Designing a minibinder against a pentatricopeptide repeat protein

The target was a pentatricopeptide repeat-containing protein from Pentapetalae.

Target sequence: MINGYGLNGYGTEALKTFADMLHCGIKPNEIVFISVLSACSHCGLEYEGWSWFYSMEEKYGVPPKLAHYACMVDLLSRQGNIEEALEFVNKMPVEPDKRIWGALLAGCRLTPGSIEIAELVADRLVGLDPQNTSYYVILSNLYADQGRWGDVERLRKLLDERGLRKTVGCSMIEAN

Starting binder: SDDEVYSEEEIKEMINKKLEEAKEEIEEKMEEDDDFDLDEIFEIVYYAFDEIYRLLRKARRNRQ

Computed backbone of the complex, before any changes:
Amino acid sequence: MINGYGLNGYGTEALKTFADMLHCGIKPNEIVFISVLSACSHCGLEYEGWSWFYSMEEKYGVPPKLAHYACMVDLLSRQGNIEEALEFVNKMPVEPDKRIWGALLAGCRLTPGSIEIAELVADRLVGLDPQNTSYYVILSNLYADQGRWGDVERLRKLLDERGLRKTVGCSMIEAN
Amino acid sequence: SDDEVYSEEEIKEMINKKLEEAKEEIEEKMEEDDDFDLDEIFEIVYYAFDEIYRLLRKARRNRQ
Repeated sequence: MINGYGLNGYGTEALKTFADMLHCGIKPNEIVFISVLSACSHCGLEYEGWSWFYSMEEKYGVPPKLAHYACMVDLLSRQGNIEEALEFVNKMPVEPDKRIWGALLAGCRLTPGSIEIAELVADRLVGLDPQNTSYYVILSNLYADQGRWGDVERLRKLLDERGLRKTVGCSMIEAN
Repeated sequence: SDDEVYSEEEIKEMINKKLEEAKEEIEEKMEEDDDFDLDEIFEIVYYAFDEIYRLLRKARRNRQ
């Protein structure tokens, strides 16, 4: 049910619904654009996503809010455009939350040349969610993929200093 | 009766009402819950859009 967000079938249905709404003369509001941009993100429709993102304010008088920015960050990250996504996040007029930074980190996993951005994003996520060790697992795997074993060890030492490594059943330090 | 037969105007009013209800729900939760996040917003929007889809199908059927 809720996991339908990740299916291409949902994105196609949402865009068809949007087209029907416009045909019927229904004025879109912020809720409509959240659905449209989310559909573009899940379907990888970058050109269409940008088109609606800029049109929503200029044509329909609906200023983008955090949810709309999150959809665009997710879209860019899924396409591997991590440097562009980071620039977009740095220019957005609202404070990014952990969902926005998480989308960037997930994109870094798909884009092997983005380790420096992954480091920045992981630091931001740890600041927002200090007890979540999954960000360090992702970063450790990225270091290992590049043969950067010194950085893997540095990360392990950092977790020791924070007391997170002593969590029972935690294998993140050695799982790489 | 005329079960499940609504005028085009009535369907548009129902859709606009659903959009306002979703907006109000999001605003209410943001005031009540400091931990309200984007996943909750997306879920509210998903269910609202699913219902709108069904209403638009009724409008298309009635035009035939």

All structures and binding outcomes described here were predicted computationally rather than measured.

The first mutant, F42L+E43D+V45G+F49S, was predicted to bind less tightly than the starting design, which served as the template. In the binder's second helix, Phe49 had lain against the target's Ala14, Thr17, Met21, Val32 and Ser35, and Val45 against Ile31, Ile34 and Ser35. Ser49 reached only Ala14 and Phe18, while Gly45 hardly met the target. Both mutations at 42 and 43 lost backbone hydrogen bonds to target Tyr5, and the binder shifted. Stripping so much nonpolar bulk probably left the interface underfilled.

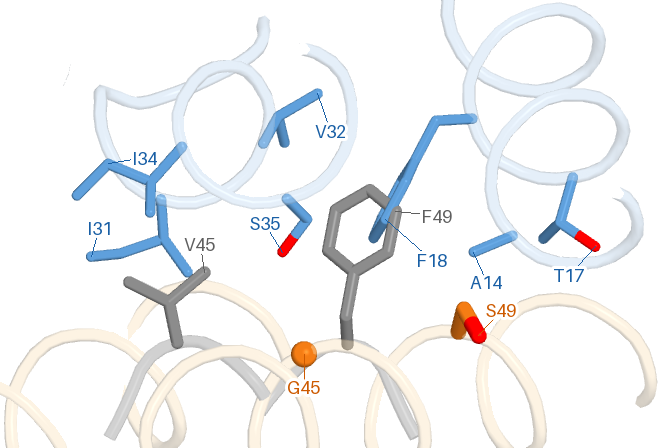
F49S and V45G near target Ala14, Phe18, Ile31 and Ser35, with old side chains gray, new ones orange and target residues blue. Only one of the repeated predictions is pictured each time, with dashes for its possible hydrogen bonds; the description keeps to bonds found in a majority of the models.

The I15L+L38Q+D39T+R63N mutant was expected to bind far less strongly. It could not be placed reliably on the target, so its contacts were unknown. In the template, binder Ile15 had rested on target Ile26 and binder Leu38 on target Arg99, while Asp39 and Arg63 had no lasting partners. A polar glutamine at 38 may have been costly, but its effect could not be separated from the others.

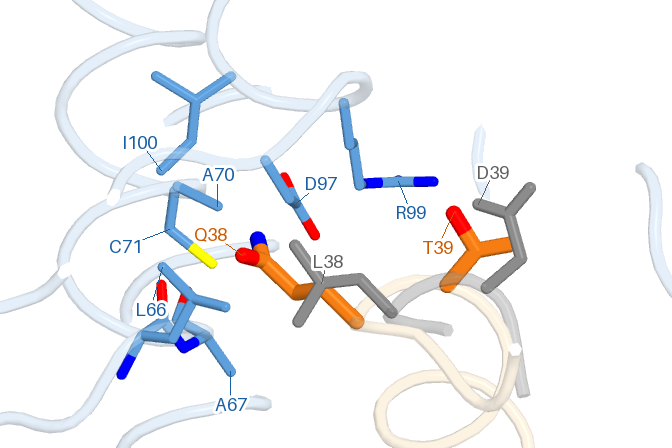
L38Q and D39T, overlaid on the template's pose, near target Ala67, Ala70, Cys71 and Arg99.

For K12R+V45M+L56I, the prediction was weaker binding. Binder Arg12 kept the lysine's hydrogen bond to the backbone of target Cys24, and binder Ile56 added target Met21 to its contact with Asp20. Met45, however, lost target Ile34, the binder moved, and its Phe42 left target Cys71. Methionine may have been too long for position 45.

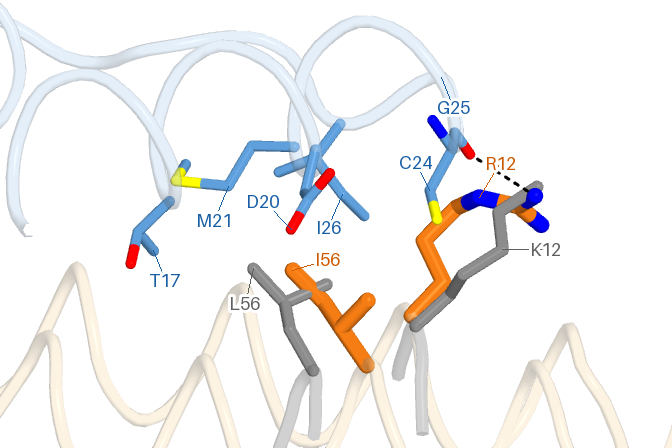
L56I and K12R beside target Asp20, Met21, Cys24 and Ile26.

D39S+V45L+Y46H strongly disfavored binding in the model. Binder position 39 remained unengaged, and His46 touched target Tyr10 as the tyrosine had. Leu45, like the methionine before it, lost target Ile34, while binder Phe42 and Phe49 lost target Cys71 and Met21, respectively. This again suggested that a larger residue at 45 held the helix away, although the change at 46 may also have mattered.

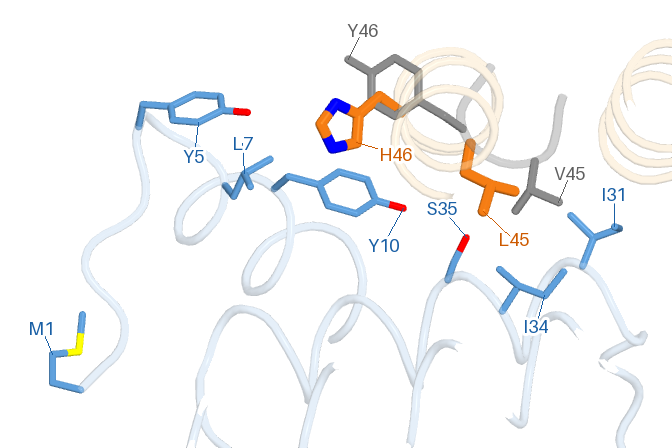
V45L and Y46H with target Tyr10, Ile31, Ile34 and Ser35.

With D39S+Y46L+F49Y+Y53L installed, the binder was predicted to be much inferior. Its Leu46 still met target Tyr10, and positions 39 and 53 only brushed the surface. Tyr49 lost target Met21 and Val32, perhaps because its hydroxyl suited that nonpolar patch poorly. New contacts formed elsewhere, but binder Leu19 and Val45 lost target Ile31 and Ile34, respectively.

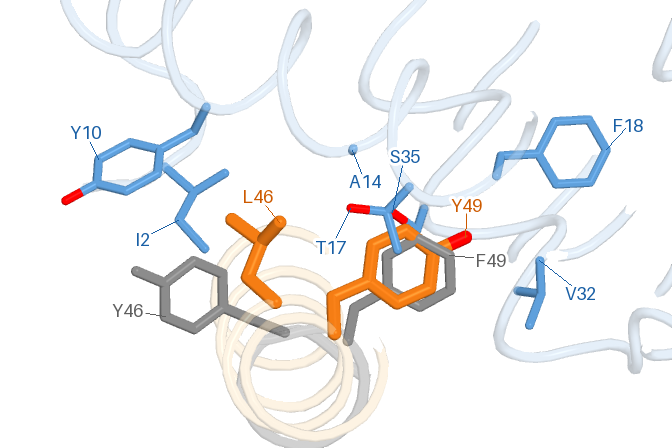
F49Y and Y46L near target Tyr10, Ala14, Thr17 and Val32.

Taken as a whole, K23E+F42I+E43G was expected to bind about as tightly as the template. Glu23, in the binder's first helix, kept its packing but put a negative charge beside target Glu30. Ile42 exchanged target Tyr5, Ile34 and Cys71 for Ser38, and Gly43 made no lasting contact. New interactions, including a backbone hydrogen bond from binder Phe36 to target Arg99, may have offset the losses. The template was retained.

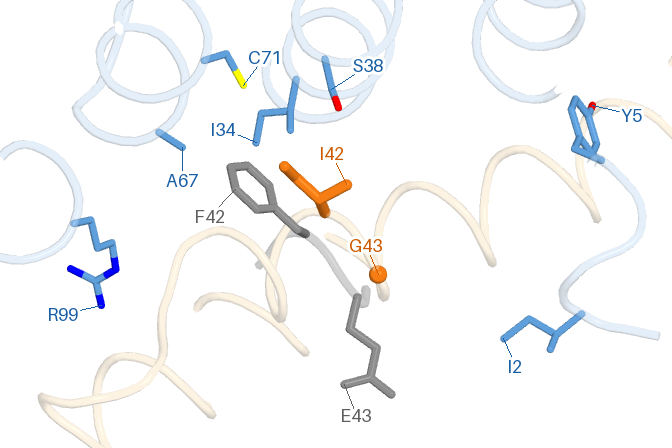
F42I and E43G with target Tyr5, Ile34, Ser38 and Cys71.

The K12F+A22F+I26T mutant was modelled as binding far less strongly. Binder Phe12 lay against target Cys24 and Ile26, but a phenyl ring could not supply the lysine's hydrogen bond. Phe22 only grazed target Ile31, where alanine had packed, although Thr26 now settled against it. The binder shifted and its Leu19 lost Ile31, suggesting that the first helix was less well seated.

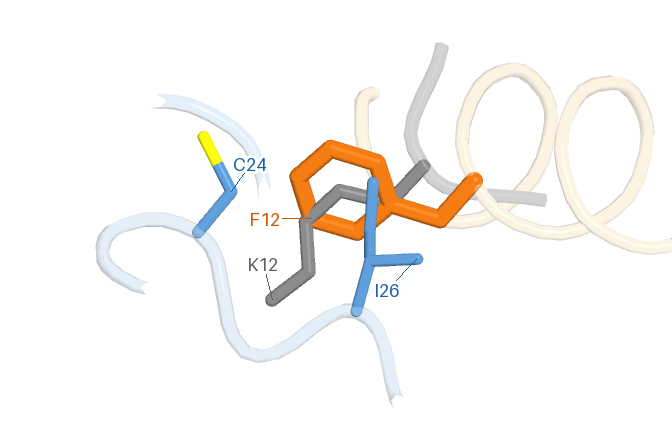
K12F beside target Cys24 and Ile26.

For I41T+V45A+F49M, the prediction was better binding. Binder Met49 kept all the phenylalanine's partners and added target Phe18. Ala45 stayed on target Ile34 and made a backbone hydrogen bond to Ser35, while Thr41 lightly touched target Ile34 and Ala67. A small residue at 45 and a flexible nonpolar one at 49 plausibly let the helix sit more snugly. This mutant became the template.

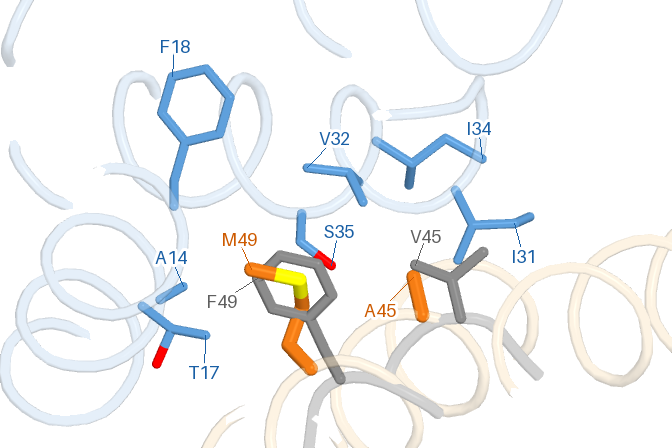
F49M and V45A among target Thr17, Phe18, Val32, Ile34 and Ser35.

I26L+E43G+I52V favored binding in the model. Binder Leu26 rested against target Ile31, which the isoleucine had only skimmed. The smaller Val52 kept target Thr17 and Met21, and position 43 had no steady partner before or after. Binder Phe42, Ala45 and Tyr46 gained target His42, Ser35 and Ala14, respectively, though the first helix lost some contacts. Trimming the second helix may have improved its fit, and these mutations were carried into the template.

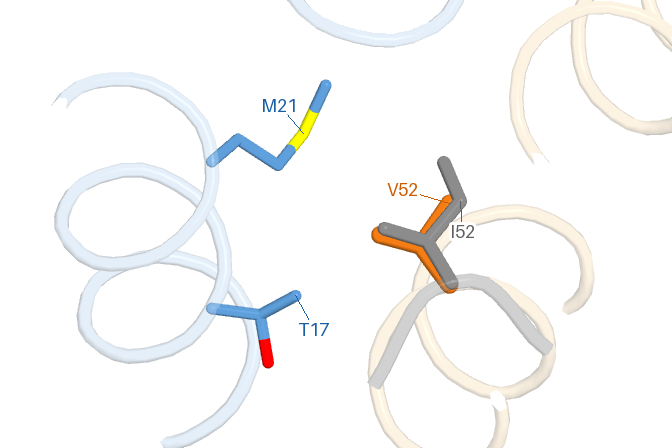
I52V against target Thr17 and Met21.

With K23Y+E27P+M30Y installed, the binder was expected to be far inferior. Its Tyr23 still lay on target Glu30, but Pro27 gave up a salt bridge to target Lys65, and Tyr30 lost the methionine's contact with target Arg99. Proline lacks an amide hydrogen and may have distorted the first helix. Farther away, binder Tyr46 lost its hydrogen bond to target Ser38.

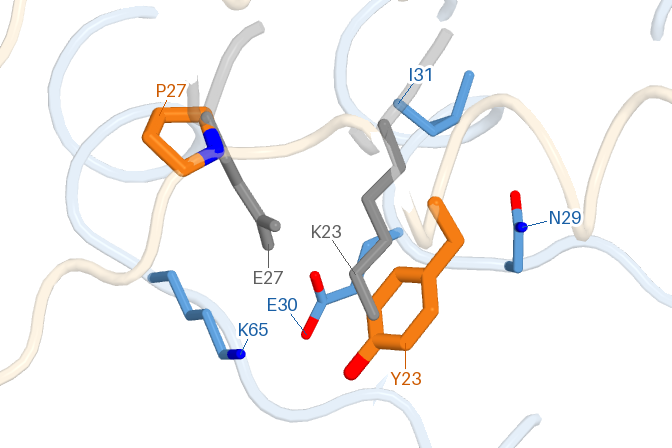
K23Y and E27P near target Glu30, Ile31 and Lys65.

Taken together, K12M+M49W+R54L was predicted to bind much less tightly than the template. Binder position 12 stayed on target Ile26, and 54 stayed unengaged. Trp49 touched more of the target than methionine had and hydrogen-bonded to the backbone of Ala14. However, binder Tyr46 lost target Ala14, Ser35 and its hydrogen bond to the Ala39 backbone. The large indole probably gained its contacts at this neighbor's expense.

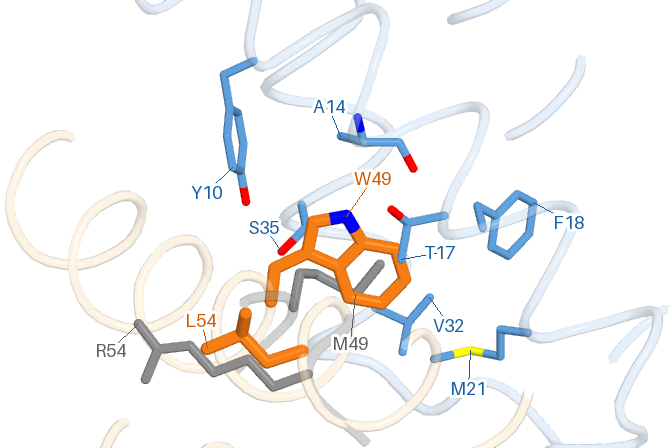
M49W and R54L, shown with target Ala14, Phe18, Met21 and Ser35.

The E20L+L38I+F42I mutant was computed to bind about as strongly, and it was not adopted. Binder position 20 still only grazed target Asn29, while Ile38 added target Ala67 to Ala70. Ile42 kept only target Ser38, and binder Glu27 lost its salt bridge. Evidently, the broader contacts of a ring at 42 were dispensable.

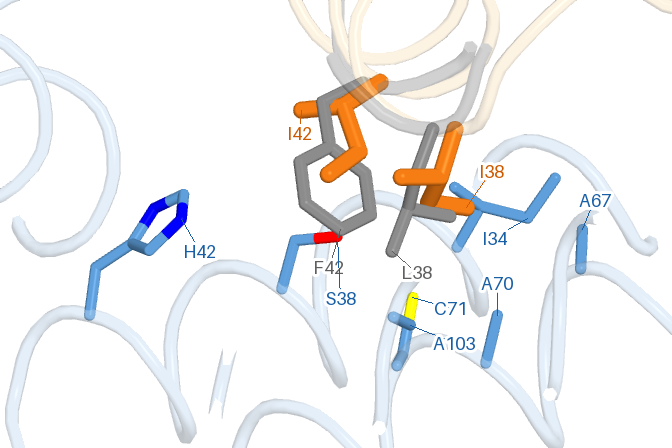
F42I and L38I near target Ser38, His42, Ala67 and Ala70.

For F42Y+Y46F+A48I+M49Y, the prediction was poorer binding. Binder Tyr42 gained a hydrogen bond to target Asp74, and Ile48 reached target Ile31. Phe46, lacking the hydroxyl, lost the hydrogen bonds to target Ser38 and the Ala39 backbone, along with much of its packing. Tyr49 formed backbone hydrogen bonds with the target but again missed Met21 and Val32. The losses at 46 and 49 probably outweighed the gains.

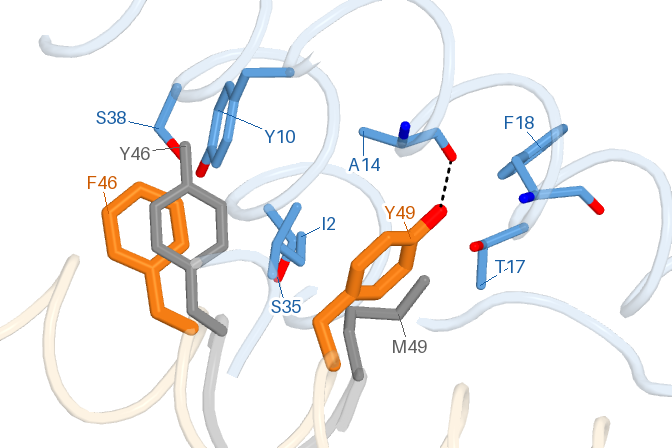
M49Y and Y46F with target Tyr10, Ala14, Phe18 and Ser38.

E20Q+M30E+F36L+F42I was predicted to favor binding. Binder Glu30 kept the methionine's packing on target Arg99 and added a salt bridge. Leu36, in the binder's loop, packed on that arginine in place of a backbone hydrogen bond, and binder Thr41 now hydrogen-bonded to it. Ile42 lay on target Ser38 and His42, while Gln20 remained peripheral. Since F42I had appeared in neutral mutants, the interactions around Arg99 were the likelier source of the gain. This became the template.

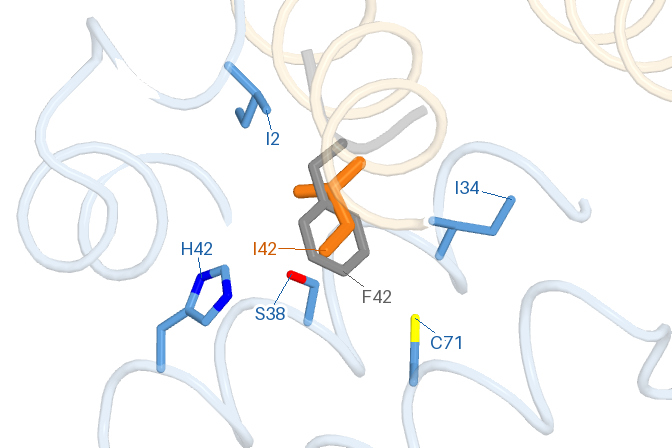
F42I beside target Ile34, Ser38, His42 and Cys71.

With A22N+I42L+L56E installed, the binder was modelled as much inferior. Its Glu56 placed a negative charge near target Asp20, where leucine had packed without repulsion, and a new hydrogen bond to the target's Met21 backbone apparently did not compensate. Asn22 set a polar group against the nonpolar target Ile31. Binder Leu42 and Tyr46 both lost target His42, so several changes could have contributed.

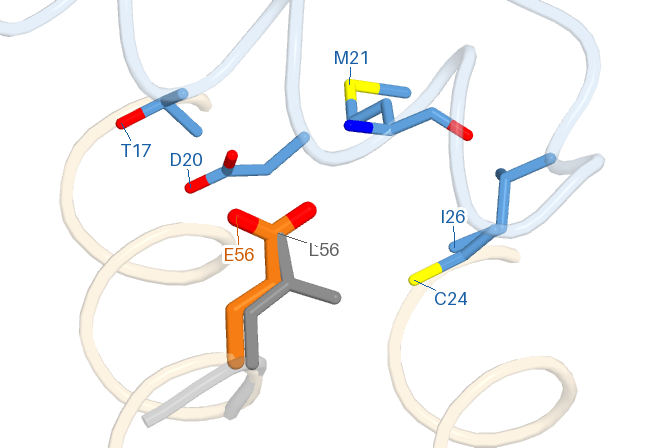
L56E near target Asp20, Met21 and Cys24.

Taken as a set, E28D+R57K+R60K was expected to bind as tightly as the template, which was retained. All these mutations preserved charge, and binder positions 28 and 57 had no steady partners. Lys60 lost the arginine's salt bridge to target Asp20, suggesting that this bridge contributed little.

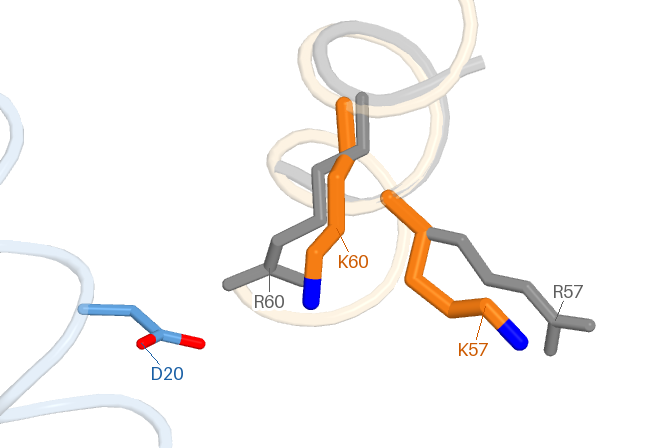
R60K and R57K, shown with target Asp20.

The A22F+K23Y+L38V+I42H mutant was predicted to bind about as strongly, and it was not kept. Binder His42 hydrogen-bonded to target Ser38 and Asp74, and Val38 added target Ala103. Phe22 again only skimmed target Ile31, and Tyr23 stayed on target Glu30. Binder Asp39 gained a salt bridge to target Arg78 while Glu27 lost its own, so gains and losses may have balanced. Thus A22F and K23Y, both seen in poor mutants earlier, could be tolerated.

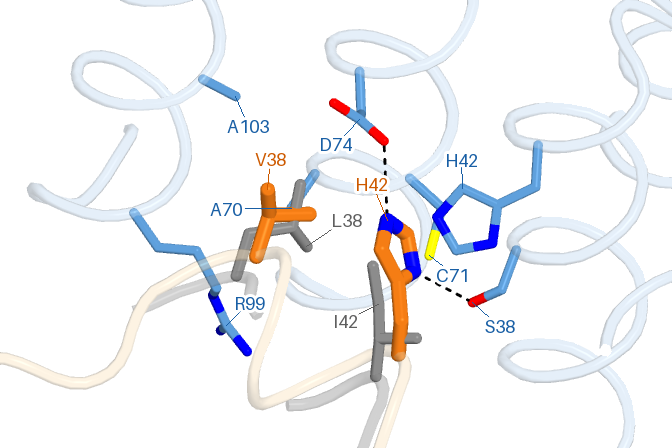
L38V and I42H among target Ser38, His42, Asp74 and Ala103.

The best design combined I41T+V45A+F49M, I26L+E43G+I52V and E20Q+M30E+F36L+F42I. Its interface was modelled with confidence, and it was predicted to bind far better than the starting design.

Final binder: SDDEVYSEEEIKEMINKKLQEAKEELEEKEEEDDDLDLDETIGIAYYAMDEVYRLLRKARRNRQ

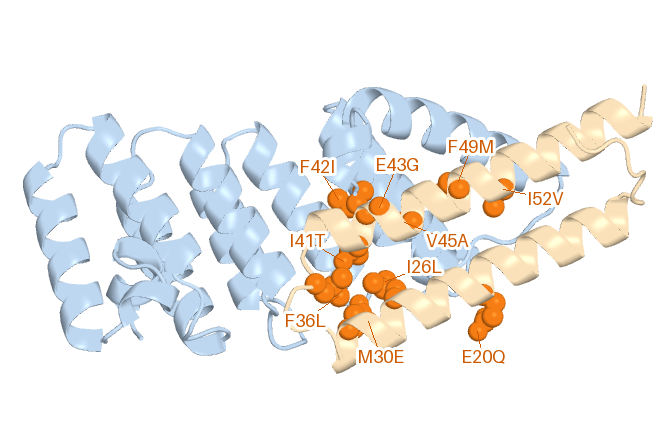
The whole final complex, with the target pale blue, the binder pale orange and side chains that differ from the start as orange spheres.

Although mutations were always tested in groups, the predictions favored a closely fitted second helix. It carried a small alanine at 45 against target Ile34 and Ser35, a flexible methionine at 49 against Phe18, Met21 and Val32, and a tyrosine at 46 able to hydrogen-bond around Ser38 and Ala39. Aliphatic residues suited binder positions 38, 52 and 56, while 42 accepted isoleucine, phenylalanine or histidine. Elsewhere in the binder, the predictions favored Lys12 beside target Cys24, nonpolar Leu26 on target Ile31, and Glu30, Leu36 and Thr41 around target Arg99.

The choices to avoid, on these predictions, were glycine or long side chains at 45, serine, tyrosine or tryptophan at 49, replacement of Tyr46, proline at 27, and an acid at 56 facing target Asp20. Extra contacts at one position were not enough when neighboring residues lost theirs.